Mutating a nanobody against a putative methyltransferase

The starting design was a nanobody of 126 residues, modelled against a mostly helical surface of a putative methyltransferase from Clostridiaceae. All structures and outcomes here were computed by prediction, and none was measured in an experiment.

Target sequence: MDKITLLKMIYEKESAVNQVDDQNISLEDLISGDRKLRKLISDLQSEQLVQYTNSKITLTNMGKYLAKIL

Starting design: QVQLQESGGGLVQAGGSLRLSCAASGGSIKNAVAAWFRQAPGKAREFAAGISPSGGDIDYEDSVKGRFTISRDNAKNTMYLQMNSLKPEDTAVYYCAAIYVYYNLSTGEYDLSIYWGKGTQVTVSS

Backbone model:
Amino acid sequence: MDKITLLKMIYEKESAVNQVDDQNISLEDLISGDRKLRKLISDLQSEQLVQYTNSKITLTNMGKYLAKIL
Amino acid sequence: QVQLQESGGGLVQAGGSLRLSCAASGGSIKNAVAAWFRQAPGKAREFAAGISPSGGDIDYEDSVKGRFTISRDNAKNTMYLQMNSLKPEDTAVYYCAAIYVYYNLSTGEYDLSIYWGKGTQVTVSS
């Protein structure tokens, strides 16, 4: 898993219509149990590509743009 | 390492125009995503506009769409932001950024590097 793959996965999750959140482990739960994912998210946050909104990880407008074109 | 320097900021009356330039040195921006951000007093730095290396993929924040135009001249190693119909709420420090995607041979993974300019003040008076 690299930064670009993670960015795209968050983009797909945010773009999905009518996703059933209760059938899957949340991204926040996955990150809490995986030090490599936590570092990747921390790096994306320091690069201003993701942010925390109401304790949820969301893409910034730049993050959405990069996820679309990369 | 690429270094970025903005110019073209200043004081302008509402309804006026400014053109910002961002000159790169120490490395080429031809393969970078180029972007402009802005930071108003007491607010977080926010994305304003982005343009892909080829120029084919452009996006704008809703509040500037139709008024601002991002462009690039890879031969001059420079990106631009044309700002028209300026409003007092456009008052901010404007930063350019160059975003590179590269393959990190040490990790075997793709990675991102973002280089920031120093910022240029834009002040729009009523």

Residues are numbered sequentially along each chain, not by an antibody scheme. The binder's A35, F37, F47 and I99 gathered around target M62, while V33 in CDR1 rested against target L66 and I69. CDR2 made backbone hydrogen bonds to target Y65, and CDR3 ran along target D2, K3 and I4. Each new design was made from the template, meaning the best design up to that point, and compared with it.

The first design combined D to W at position 59, V to I at position 101 and D to W at position 111. Predicted affinity decreased sharply. In the template, D59 and D111 formed salt bridges with target K68 and K3, respectively, and V101 lay against target I4 and L70. The mutant could not be placed reliably on the target, and no single mutation could be blamed.

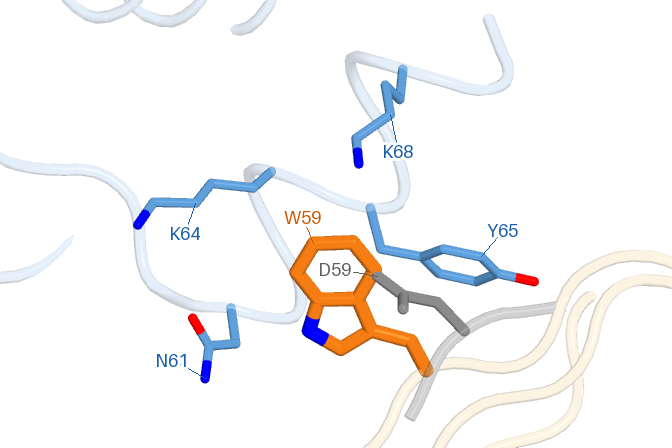
D to W at position 59 near target N61, K64, Y65 and K68, with the old side chain in gray, the new one in orange and target residues in blue. The close-ups each come from a single predicted structure, whose polar contacts are dashed; the text follows the consensus of the predictions, so the two can differ.

The next design changed G to R at position 50, I to Y at position 51 and I to V at position 58. It was expected to be a much weaker binder. In the template, I51 made a backbone hydrogen bond to target Y65, which G50 and I58 only grazed. No dependable binding mode remained, perhaps because larger side chains crowded this part of CDR2.

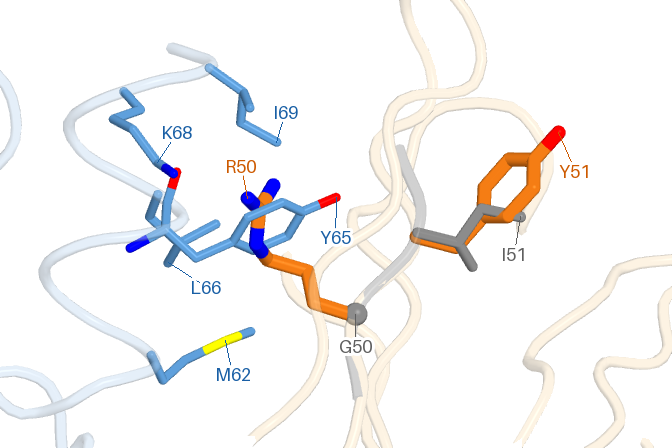
G to R at position 50 and I to Y at position 51, laid onto the template's pose beside target M62, Y65, L66, K68 and I69.

With D to I at position 57, predicted affinity was essentially unchanged, and the template stayed. Both residues made a backbone hydrogen bond to target Y65 and touched target I69, suggesting that the charge mattered little. Elsewhere, binder V33 gained contact with target Y65, while binder E61 lost its hydrogen bond to target N61.

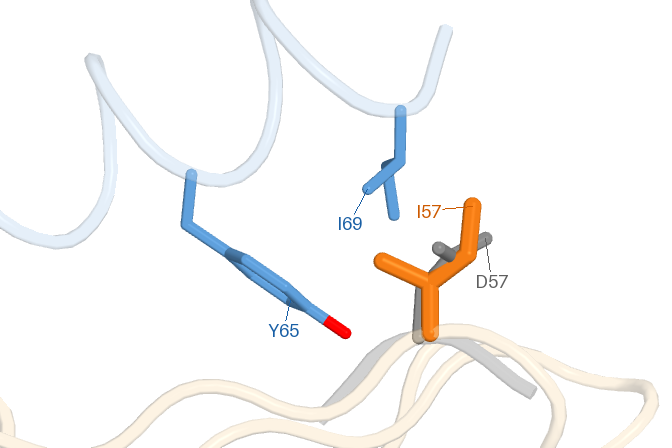
D to I at position 57, with target Y65 and I69.

Changing I to M at position 114 increased predicted affinity, and this design became the template. Both side chains lay against target E47, so the contacts did not explain the gain. Unbranched, flexible methionine may have fitted this CDR3 site more easily.

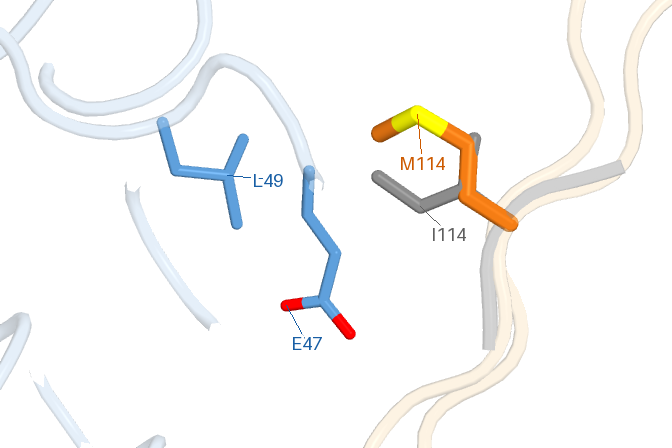
I to M at position 114, with target E47 and L49.

A design with L to R at position 105, S to D at position 113 and M to I at position 114 was expected to be a weaker binder. Positions 105 and 113 had no lasting target contact before or after. Position 114 still touched target E47, but binder A35 lost contact with target M62. Undoing the methionine mutation probably contributed, although its share was not isolated.

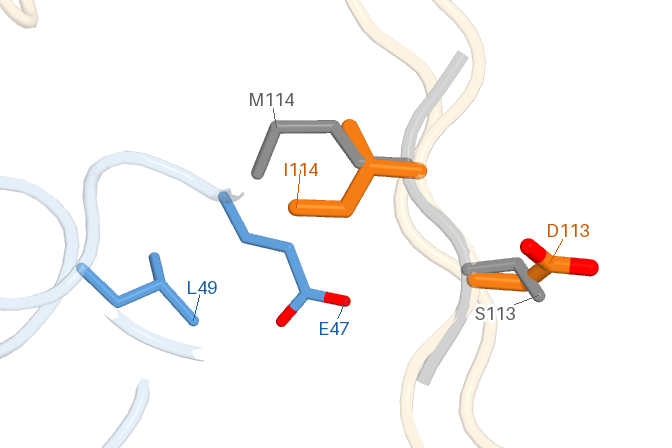
M to I at position 114 and S to D at position 113, with target E47 and L49.

Combining D to I at position 59, V to I at position 101 and Y to E at position 110 greatly decreased predicted affinity. The original residues had engaged target Y65 and K68, I4 and L70, and D2 and I4, respectively. The mutant had no trustworthy modelled position. Glutamate may have been a poor neighbor for the hydrophobic target I4, but any of the three mutations could have been responsible.

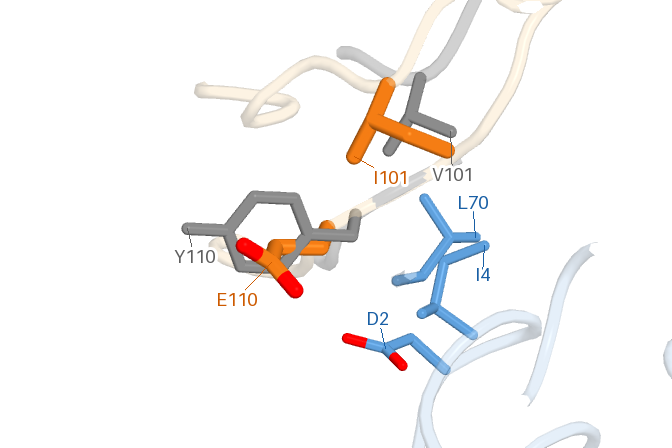
Y to E at position 110 and V to I at position 101, with target D2, I4 and L70.

On its own, G to H at position 50 was expected to make a much weaker binder. In the current template, the glycine made a backbone hydrogen bond to target Y65, whereas with histidine the placement of the binder became uncertain. Glycine has only a hydrogen for a side chain, and there was probably no room for a ring.

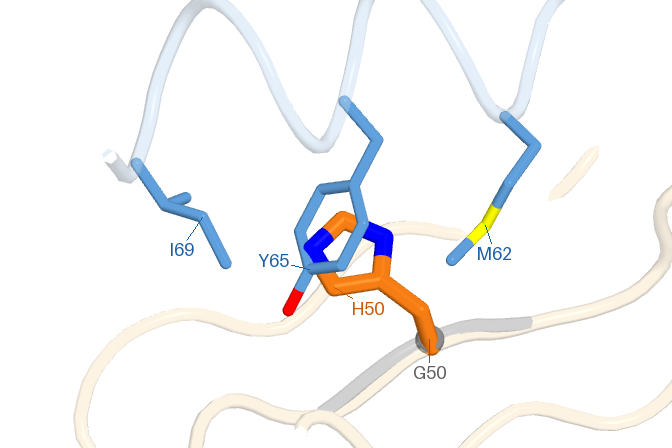
G to H at position 50, laid onto the template's pose beside target M62, Y65 and I69.

Another design carried A to L at position 34, I to V at position 99 and M to I at position 114. Its predicted affinity decreased. Position 34 made no persistent target contact in either form, position 99 shifted from target M62 to L66, and I114 touched target L49 as well as E47. Binder E61 lost its hydrogen bond to target N61. Removing the methionine was again a plausible, unproven cause.

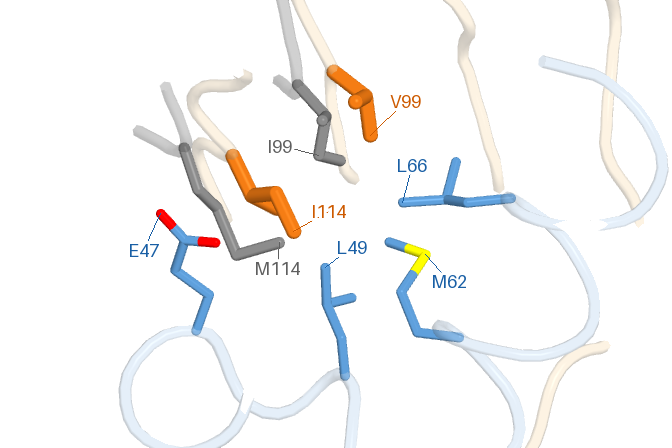
M to I at position 114 and I to V at position 99, with target E47, L49, M62 and L66.

Mutating V to W at position 33 brought a steep decrease in predicted affinity. Valine had nestled against target L66 and I69, and tryptophan yielded no reliable complex. Although both are hydrophobic, the indole was probably too large for the space.

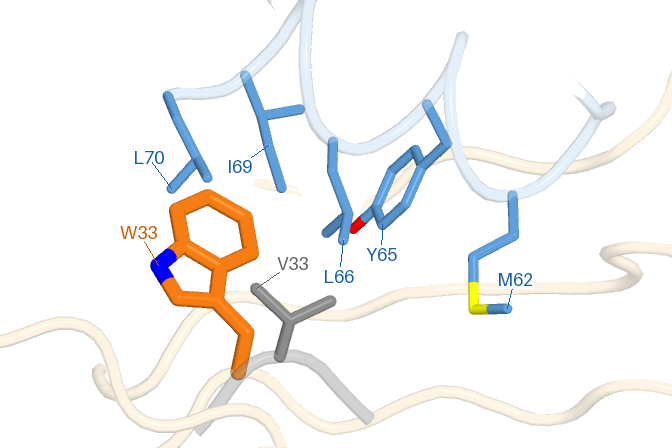
V to W at position 33, with target M62, Y65, L66, I69 and L70.

The design with I to W at position 58 was expected to be a weaker binder. Either residue only brushed target Y65, so the larger ring added no substantial contact. Binder I99 gained contact with target L66, and the contacts left the decrease unexplained.

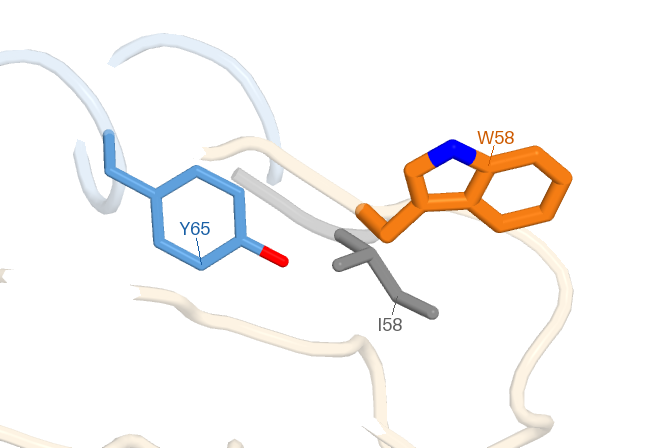
I to W at position 58, with target Y65.

After D to S at position 111, predicted affinity decreased sharply. Aspartate had formed a salt bridge with target K3, whereas the short, neutral serine made no sustained target contact. Binder Y110 gained contact with target D2, but this apparently could not replace the charge pair.

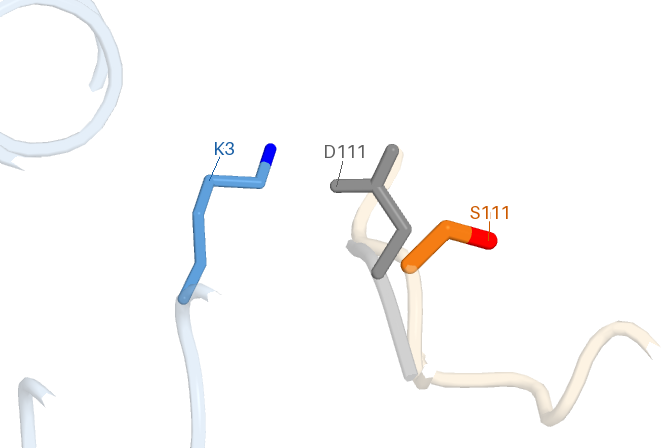
D to S at position 111, with target K3.

Changing L to F at position 112 decreased predicted affinity. Leucine sat among target K3, I4, E47 and L49. Phenylalanine kept these neighbors and also reached target L44, but binder G50 lost its backbone hydrogen bond to target Y65. The ring may have shifted the binder, gaining local contact at the expense of the fit elsewhere.

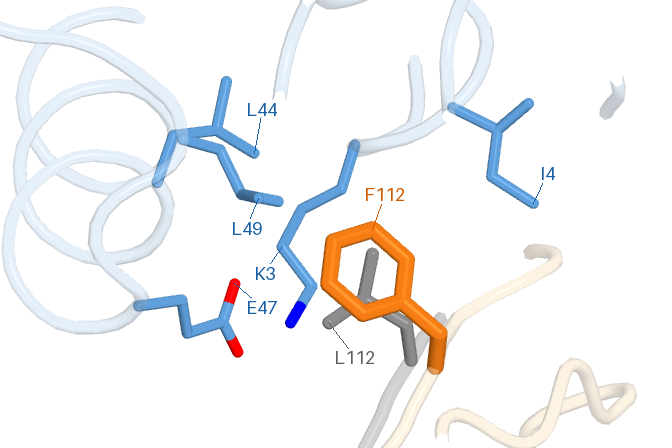
L to F at position 112, with target K3, I4, L44, E47 and L49.

With L to R at position 112, the nanobody was expected to be a far weaker binder. Leucine's contacts gave way to a complex that could not be modelled with confidence. A long, positive side chain probably suited neither the hydrophobic target I4 and L49 nor the positive target K3.

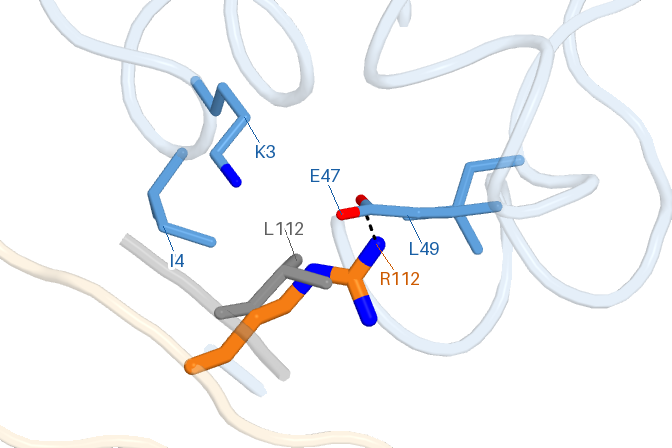
L to R at position 112, with target K3, I4, E47 and L49.

The design with Y to W at position 110 was expected to be a stronger binder, and it became the template, retaining M114. Both aromatic residues made a backbone hydrogen bond to target D2 and leaned on target I4. The partners were unchanged, but the broader indole may have covered that isoleucine better.

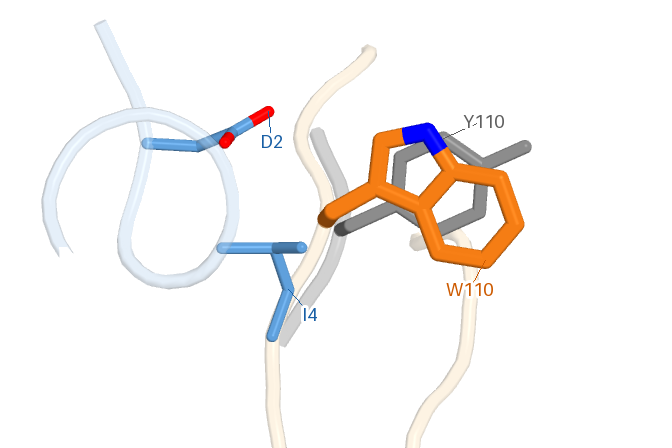
Y to W at position 110, with target D2 and I4.

Mutating D to T at position 59 greatly decreased predicted affinity. In this template, aspartate lay against target Y65, and threonine did too, so the contacts offered no explanation. The earlier salt bridge to target K68 was already absent from the template's contacts. Branching close to the backbone may have been awkward here.

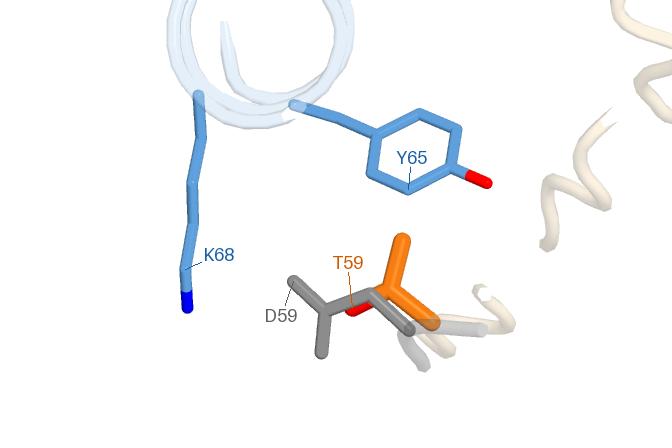
D to T at position 59, with target Y65 and K68.

The next design joined S to A at position 52, D to Y at position 59 and I to V at position 99. Predicted affinity increased, and all three entered the template. A52 kept the backbone hydrogen bond to target Y65, and Y59 lay against that same tyrosine, possibly making a favorable aromatic contact. V99 only skimmed target M62 and L66, where I99 had rested on M62.

Elsewhere, binder V33 gained contact with target Y65, and binder M114 with target M62. Binder L112 gained a backbone hydrogen bond to target K3 and lost contact with target E47. The interface seemed to have resettled, and the improvement could be credited only to the combination.

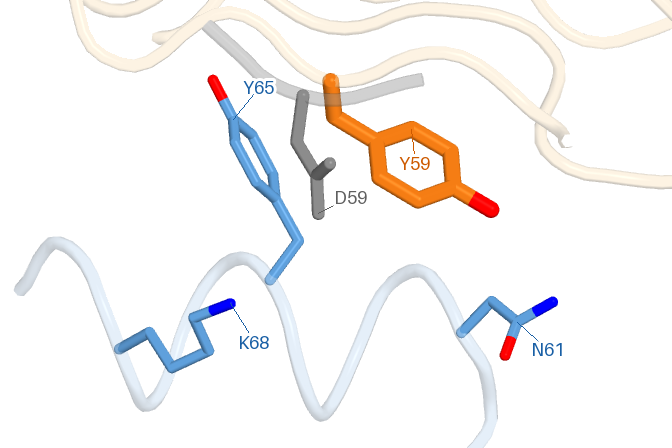
D to Y at position 59, with target N61, Y65 and K68.

A design with G to P at position 50 was expected to be a weaker binder. Glycine had only lightly touched target Y65, while proline pressed against target M62 and Y65. Binder D57 and E61 gained contacts with target Y65 and N61, respectively. However, target Y65 lost its contact with binder F47 and its backbone hydrogen bond with binder I51, and binder V33 parted from target I69. Even this compact ring may have displaced its neighbors.

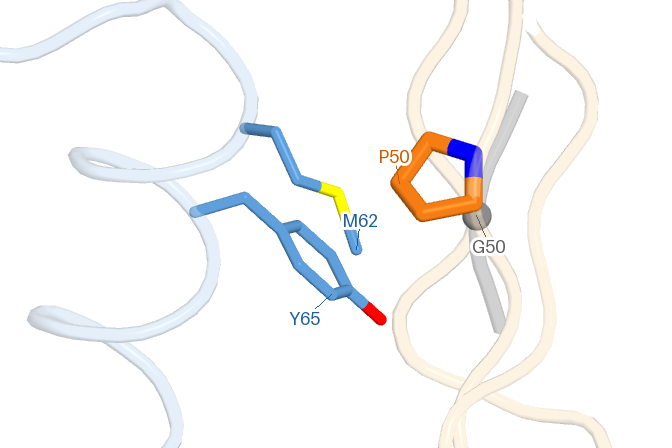
G to P at position 50, with target M62 and Y65.

The best design overall carried S to A at position 52, D to Y at position 59, I to V at position 99, Y to W at position 110 and I to M at position 114. It was expected to be a much stronger binder than the starting design, and its interface was predicted with confidence.

Final design: QVQLQESGGGLVQAGGSLRLSCAASGGSIKNAVAAWFRQAPGKAREFAAGIAPSGGDIYYEDSVKGRFTISRDNAKNTMYLQMNSLKPEDTAVYYCAAVYVYYNLSTGEWDLSMYWGKGTQVTVSS

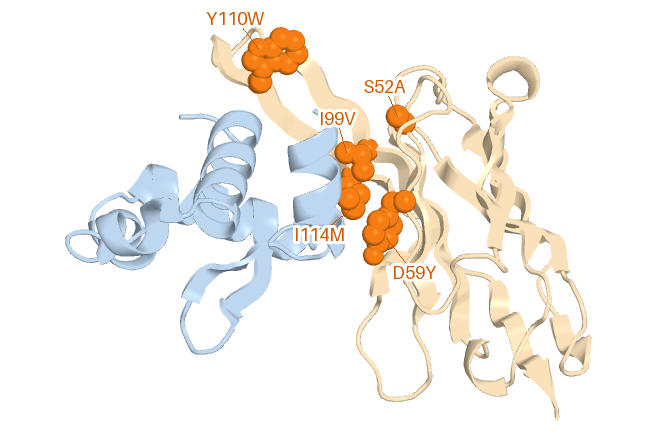
The whole final complex, with the target in pale blue, the binder in pale orange and side chains that differ from the start as orange spheres.

Taken together, the predictions favored a binder that gripped two parts of this target. Against the helix bearing target M62, Y65, L66 and I69, they favored a close hydrophobic fit from binder V33, A35, F37 and F47, with backbone hydrogen bonds from positions 51, 52 and 57. Glycine was preferred at position 50 and methionine over isoleucine at 114, while tyrosine served at 59 in the company of A52 and V99. Along target D2, K3 and I4, they favored a large aromatic residue at binder position 110, a negative charge at 111 and leucine at 112. They argued against added bulk at positions 33, 50 and 58, threonine at 59, removal of the charge at 111, and phenylalanine or especially arginine at 112.